Engineer: The target is the rod shape-determining protein MreD from a Gemmatimonadota bacterium.

Target sequence: MIGRAKEILAYSAVLFIFLYVWQFMQLSTFMGSGRDWIPNPTLSLMATSLVTGLFFDRLMDYTGLSAVKTAMTIGVVRILFYDVFGIMGGTQSASGAIVDIIFTLSLSYTAGKTYERVSRQI

Starting minibinder: SPLFDSFIKKTEFGINFVKDFAKGLKEAVGDEEELEKIDKAEEILIPIVYYVFITQYLYDLFNQ

A model of the two together, with the target as the first chain:
Amino acid sequence: MIGRAKEILAYSAVLFIFLYVWQFMQLSTFMGSGRDWIPNPTLSLMATSLVTGLFFDRLMDYTGLSAVKTAMTIGVVRILFYDVFGIMGGTQSASGAIVDIIFTLSLSYTAGKTYERVSRQI
Amino acid sequence: SPLFDSFIKKTEFGINFVKDFAKGLKEAVGDEEELEKIDKAEEILIPIVYYVFITQYLYDLFNQ
């Protein structure tokens, strides 16, 4: 069914909000990437969040898993490659990893749960 | 480009890690039913690894 736009938008909105807050809290590092023009970083984040949500929907169909399970698996895989291996390879600190793990799991659960709640209203 | 080359290398590493880990588990288990479960898990995880690295690449591309 192609008519899953509502679920995709809900997932993407959660993504946008979490990532926006994350970038805002890291204002000093964000300035190096081009915060110089707030509308430009906001539009870029909206586009990224929407494309990511589109890919999530197709991935969820492929896995046959619930939205929460798919999203949480993505989060765990992301934690493995960026936090666990990041610490081992010297690209991630212990404190940075803890913050990123909490953020990633919170984002993954919220986004997946929101997708599920919107989907069940059909 | 350095961003694209990094994405390709990370994706290759991630895919090979999943395949090698699955191979190690299958050698350790030896039970036919568990072998099928590991094969199914690998089939699901490989697209998830692609998704993780593709979405990170797009984020880096559009926000830098």

Analyst: All structures and binding effects here are computed rather than measured, so they may be mistaken.

Engineer: The first trial is F53L+F62W. Binder F53 rests on target F81 and Y82, and binder F62 makes a backbone hydrogen bond to target S44. Verdict?

Analyst: Detrimental, by prediction, so the starting design remains the baseline. L53 keeps both aromatic partners, and W62 adds target A47, T48 and V51, but binder F13 loses target F81. Poorer packing around that ring may outweigh what tryptophan adds.

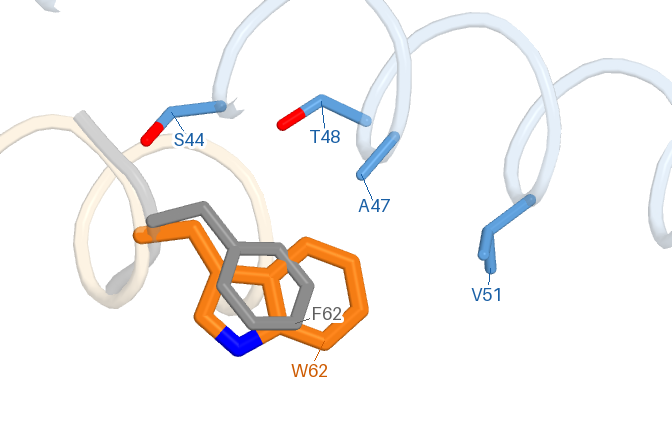
F62W near target S44, A47, T48 and V51, with the old side chain gray, the new one orange and target residues blue. Here and below, any dashes link polar atoms that lie close in one sampled model; the text goes by what most predictions agree on, which may be fewer bonds.

Engineer: Binder P47 lies against target Y62, while binder Q56 hydrogen-bonds to target R78 and touches Y82. Would P47Y+Q56I bind any differently from the baseline?

Analyst: Yes, far more weakly in the prediction, with no reliable placement on the target. Isoleucine cannot make glutamine's hydrogen bond, and tyrosine needs much more room than proline, so either could be responsible.

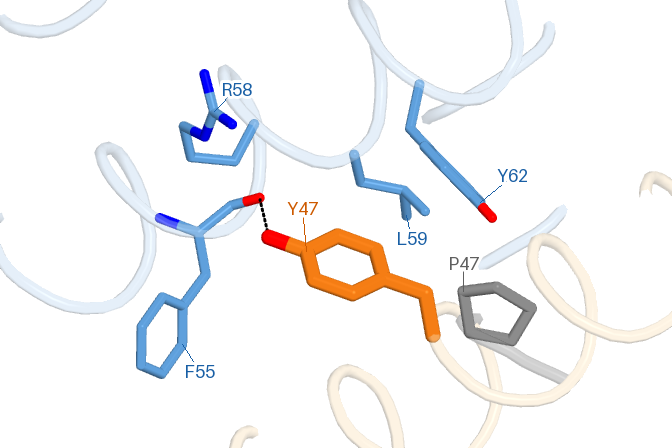
P47Y beside target F55, R58, L59 and Y62.

Engineer: Binder I48 contacts target L59, T63, T73, I74 and V77. Binder Y51 sits among target F55, F56, L59 and I74 and hydrogen-bonds to the backbone of target T52. True or false: I48T+Y51H boosts affinity.

Analyst: True, predicted affinity goes up, and this becomes the baseline. H51 keeps the packing without the hydrogen bond, and binder T48 gives up only target T63. Binder I44, P47 and V52 gain target L65, L59 and I74, respectively. The smaller side chains may let the binder's second helix settle more snugly, though neither can be credited alone.

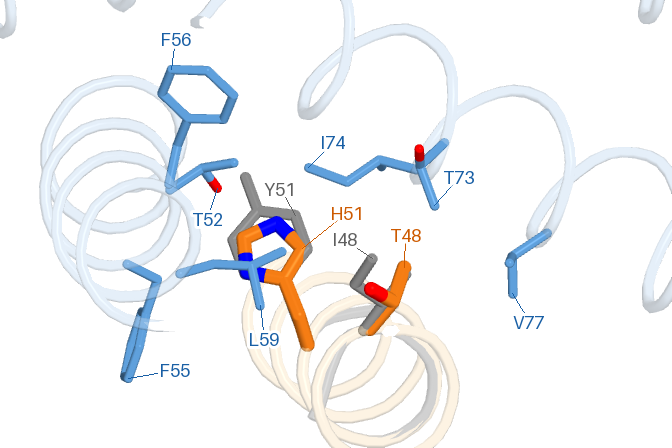
Y51H and I48T among target T52, F55, F56, L59, T73, I74 and V77.

Engineer: Binder E43 grazes target Y62, and binder T48 meets target L59, T73, I74 and V77. E43M+T48S: good idea or bad idea for binding?

Analyst: Bad idea; predicted binding drops sharply, and the binder's position becomes uncertain. Serine lacks a methyl group that probably helps fill this largely nonpolar patch, but losing the charge at binder position 43 may also matter.

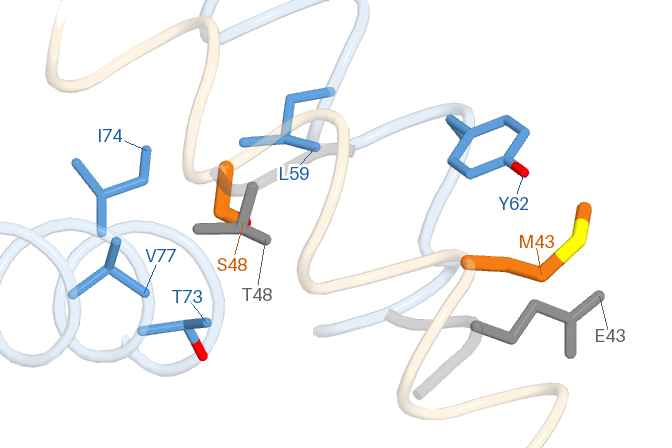
T48S and E43M with target L59, Y62, T73, I74 and V77.

Engineer: Binder F53 leans on target F81 and Y82, while binder L61 has no consistent partner. Explain briefly how F53M+L61E changes binding.

Analyst: It leaves predicted binding about as is, so the baseline stands. M53 reaches the same rings, and E61 forms a salt bridge with target R35. Methionine may be an adequate substitute, or the bridge may offset a packing loss.

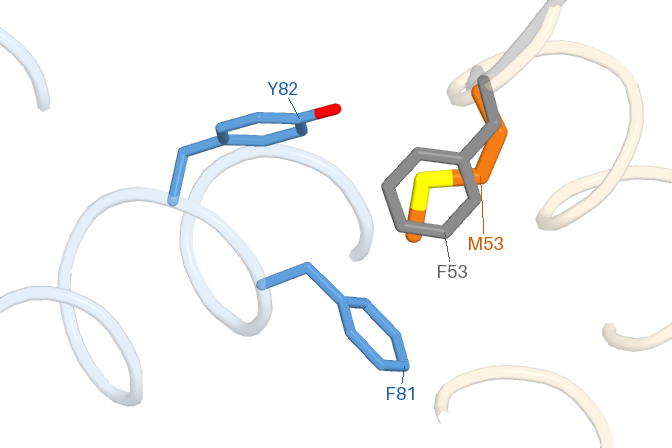
F53M next to target F81 and Y82.

Engineer: Binder H51 touches target F55, F56, L59 and I74, and binder F53 touches target F81 and Y82. Your verdict on H51Y+F53Y?

Analyst: Strongly detrimental, as modelled. Both keep their packing partners, and Y51 hydrogen-bonds to target Y11 and the backbone of target T52, so the contacts don't explain the drop. One possibility is that burying the new hydroxyl groups costs more than those bonds repay.

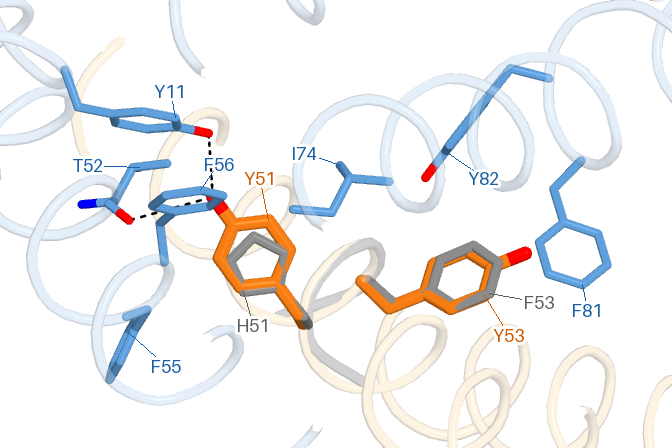
H51Y and F53Y with target Y11, T52, F55, F56, I74, F81 and Y82.

Engineer: Binder V52 nestles against target I74, V77 and R78, and the binder's terminal Q64 skims target S33, G34, D36 and W37. Would V52I+Q64T change binding?

Analyst: Yes, it is expected to be much weaker. I52 keeps the same neighbors, T64 has no regular partner, and binder T48 loses target L59. Isoleucine's extra carbon may wedge the helix away from a closely fitted spot.

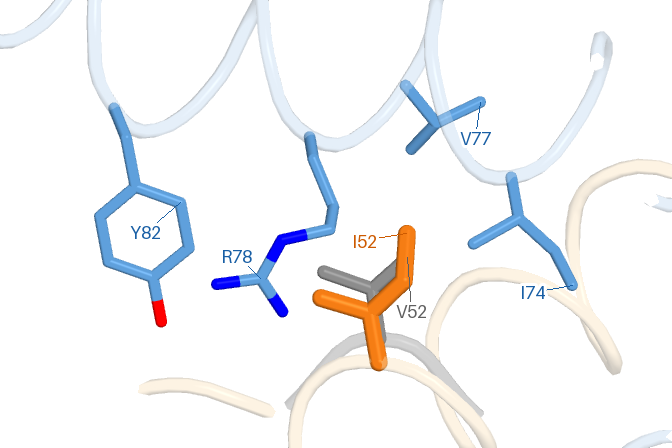
V52I against target I74, V77, R78 and Y82.

Engineer: Binder G14, in the first helix, just brushes target F81, and binder L61 makes no lasting contact. True or false: G14D+L61N raises affinity.

Analyst: False; predicted affinity falls steeply, and no dependable bound structure emerges. Aspartate puts bulk and charge near an aromatic surface, which could be the trouble, although asparagine is also less suited to a helix than leucine.

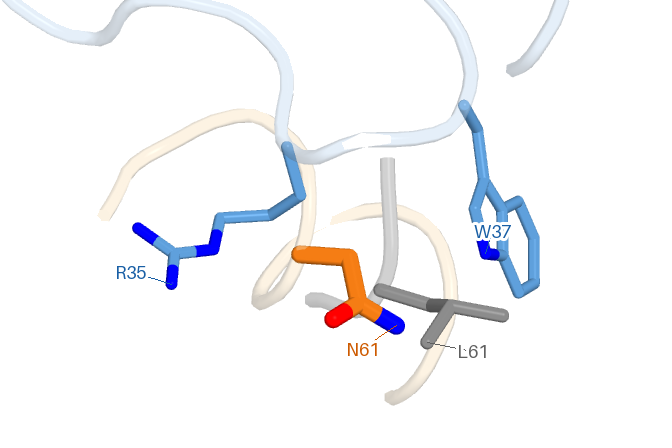
L61N near target R35 and W37.

Engineer: G14Y+T48Y replaces that same glycine by target F81, plus the binder threonine lying on target L59, T73, I74 and V77. Good idea or bad?

Analyst: Bad idea; computed binding drops a long way, leaving no trustworthy arrangement to inspect. Two large rings replace small residues, and either might lack the room it needs.

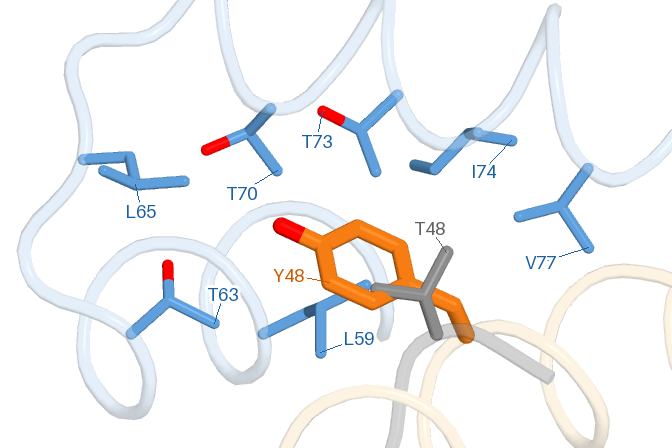
T48Y among target L59, T63, L65, T70, T73, I74 and V77.

Engineer: Binder L45 lightly contacts target T73 and V77, and binder Q56 hydrogen-bonds to target R78. What does L45Q+Q56E do?

Analyst: It severely erodes predicted binding, and the new contacts are uncertain. Glutamate could in principle pair with arginine, but a charge may be costly in such greasy surroundings. Losing leucine could also loosen the binder's own core.

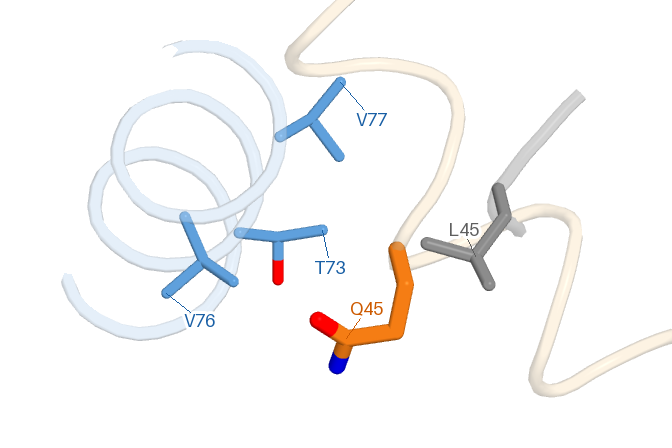
L45Q, laid onto the baseline's pose, near target T73, V76 and V77.

Engineer: Binder T48 sits against target L59, T73, I74 and V77. Binder Y59 touches target L19 and T48 and hydrogen-bonds to target Q23. Verdict on T48S+Y59G?

Analyst: Detrimental in the prediction. S48 only grazes target L59, T73 and V77, while G59 scarcely reaches target T48 and loses the hydrogen bond. Both mutations probably leave useful space unfilled.

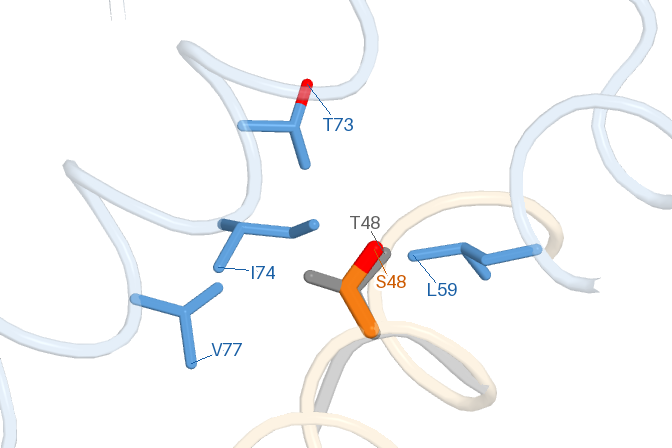
T48S beside target L59, T73, I74 and V77.

Engineer: Binder K40 has no persistent partner, while binder F62 rests on target T48 and makes a backbone hydrogen bond to target S44. Would K40R+F62L bind differently from the baseline?

Analyst: Yes, more strongly by prediction, and both mutations join the baseline. R40 hydrogen-bonds to the backbone of target T63. L62 keeps the bond to target S44 but lets go of target T48, and binder I54 regains target F55. Arginine's reach may secure that end of the helix, though leucine could contribute too.

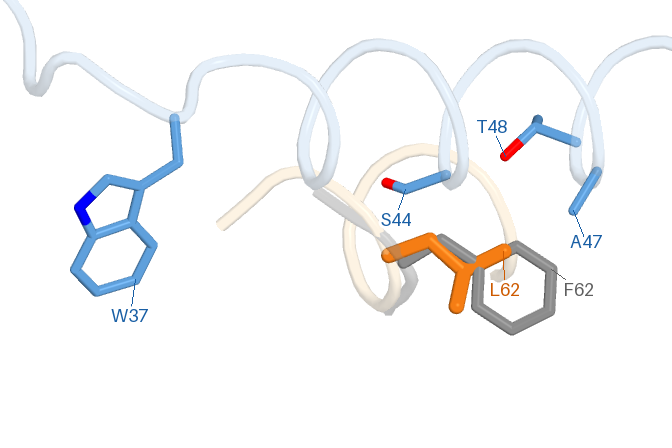
F62L near target W37, S44, A47 and T48.

Engineer: Binder T48 and H51 share target L59 and I74; the first also meets target T73 and V77, the second target F55 and F56. True or false: restoring the starting residues with T48I+H51Y boosts affinity.

Analyst: False; modelled affinity goes down. Both keep those partners, and Y51 recovers its bond to the backbone of target T52. But binder I44, P47 and V52 lose the contacts they gained with the smaller pair, which supports the idea that less bulk here seats the helix better.

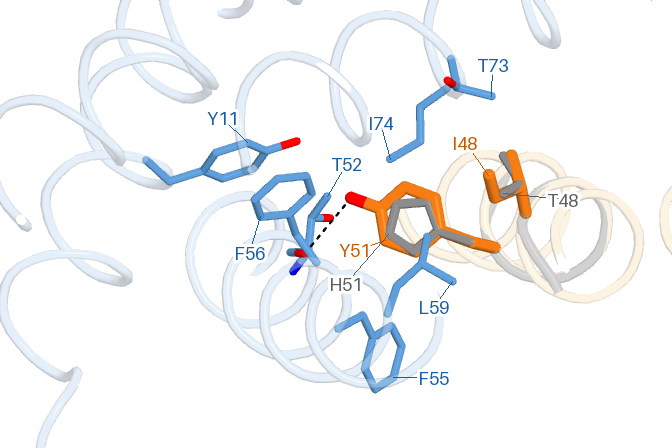
H51Y and T48I with target Y11, T52, F55, F56, L59, T73 and I74.

Engineer: Binder E43 skims target Y62, and binder I54 leans on target F55. Is E43D+I54F a good or bad idea?

Analyst: Neither, really. Predicted binding holds steady, and the baseline is unchanged. D43 still grazes target Y62 and F54 still meets target F55, while binder T55 loses that ring. The larger side chain may simply trade one contact for another.

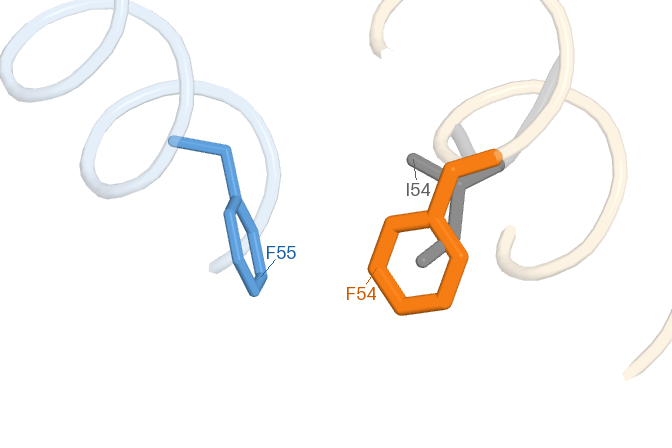
I54F next to target F55.

Engineer: Binder Q56 hydrogen-bonds to target R78, and binder L58 lies against target F55. How does Q56K+L58G change binding?

Analyst: It greatly erodes expected binding, with no convincing placement of the binder. Lysine may repel the target arginine, while glycine removes a packing side chain and tends to weaken helices. Either could be enough.

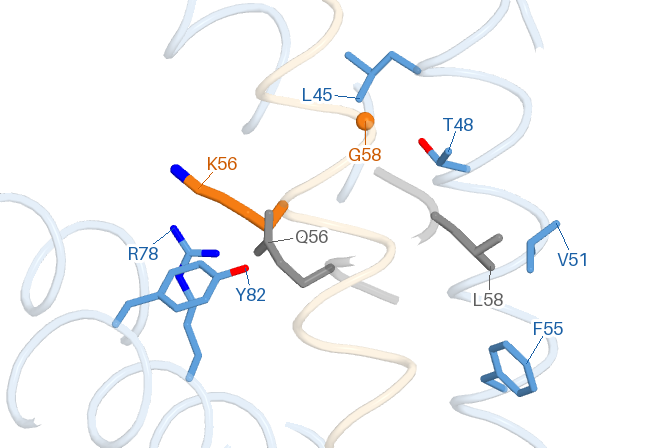
Q56K and L58G with target L45, T48, V51, F55, R78 and Y82.

Engineer: Binder G14 is just within reach of target F81, and binder L58 contacts target F55. Verdict on G14V+L58W?

Analyst: Heavily detrimental, as computed, and the complex is too uncertain to read. Tryptophan may be too bulky. Every replacement of G14 has also come with a large loss, suggesting tight space there, but each had a companion mutation.

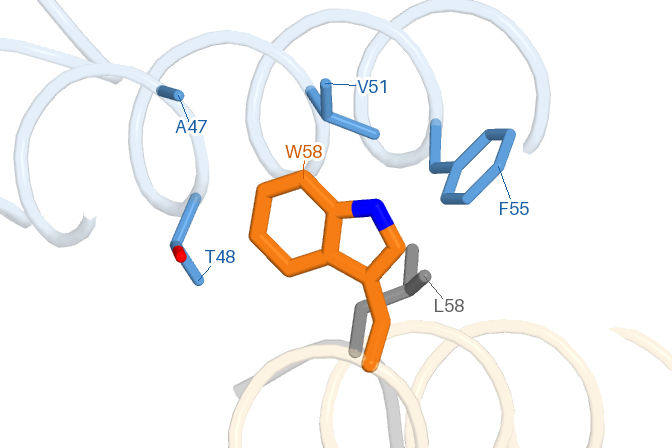
L58W, laid onto the baseline's pose, near target A47, T48, V51 and F55.

Engineer: Binder P47 touches target L59 and Y62. Binder Y59 hydrogen-bonds to target Q23 and rests on target L45 and T48. Would P47G+Y59E bind any differently?

Analyst: Yes, more weakly in the prediction. G47 only brushes its former partners, and E59 touches target F30 and T48 but loses Q23 and L45. Reduced nonpolar packing and the missing hydrogen bond are plausible causes.

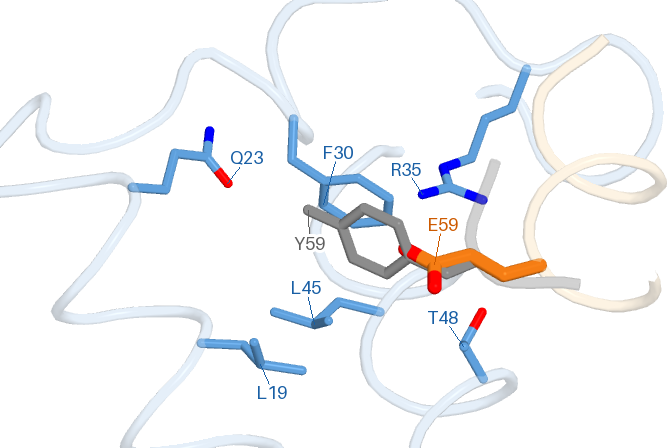
Y59E among target L19, Q23, F30, R35, L45 and T48.

Engineer: Binder V52 fits against target I74, V77 and R78, while N63, in the binder's tail, grazes target P41, S44, L45 and T48. True or false: V52N+N63Y improves affinity.

Analyst: False; predicted affinity falls sharply. Y63 hydrogen-bonds to target Q23 and lies against Q23, P41, S44 and L45. However, N52 keeps only target V77, binder F53 loses target Y82, and binder Q56 loses its bond to target R78. A polar residue in the greasy center probably costs more than the tail gains.

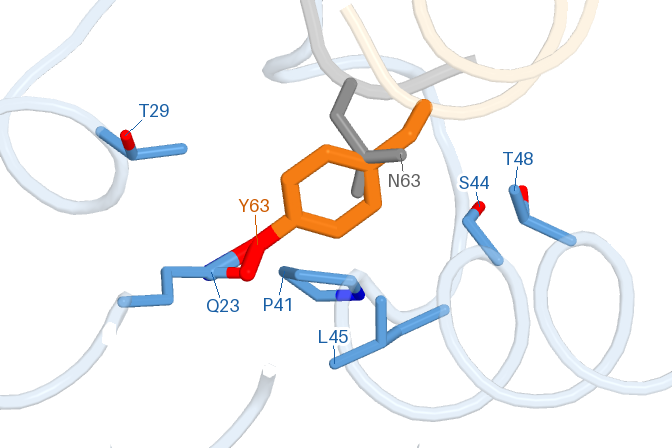
N63Y near target Q23, T29, P41, S44, L45 and T48.

Engineer: Which design comes out best overall?

Analyst: The one carrying K40R+I48T+Y51H+F62L. It is predicted to bind better than the starting design, with a confidently modelled interface.

Final sequence: SPLFDSFIKKTEFGINFVKDFAKGLKEAVGDEEELEKIDRAEEILIPTVYHVFITQYLYDLLNQ

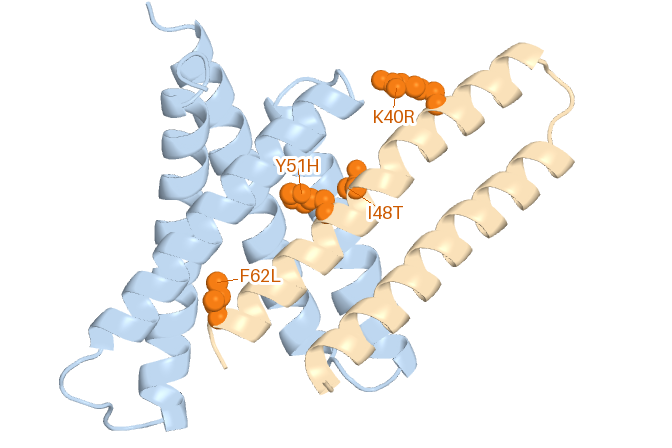
The whole final complex, with the target pale blue, the binder pale orange and the side chains changed by K40R+I48T+Y51H+F62L as orange spheres.

Engineer: So what does this target want from a binder?

Analyst: The predictions favor a closely fitted, mostly nonpolar face on the binder's second helix, though paired mutations leave individual roles inferred. At its center they favor threonine at 48, histidine at 51 and valine at 52, against the patch formed by target F55, F56, L59, I74 and V77. Around these, binder P47 covers target L59 and Y62, binder I54 and L58 meet target F55, and binder F53 meets target F81 and Y82. From the first helix, binder F13 and F17 reach target F85. Methionine at 53 and phenylalanine at 54 appear tolerated in the pairs tried.

The favored design also spaces hydrogen bonds along the helix: binder R40 to the backbone of target T63, binder Q56 to target R78, binder Y59 to target Q23, and the backbone of binder L62 to target S44.

On the binder, the predictions argue against replacing G14 or P47, shrinking or enlarging T48, making V52 larger or polar, swapping Q56 for a charged or greasy residue, and cutting L58 or Y59 back to glycine. They favor preserving the central fit over adding contacts at the edges.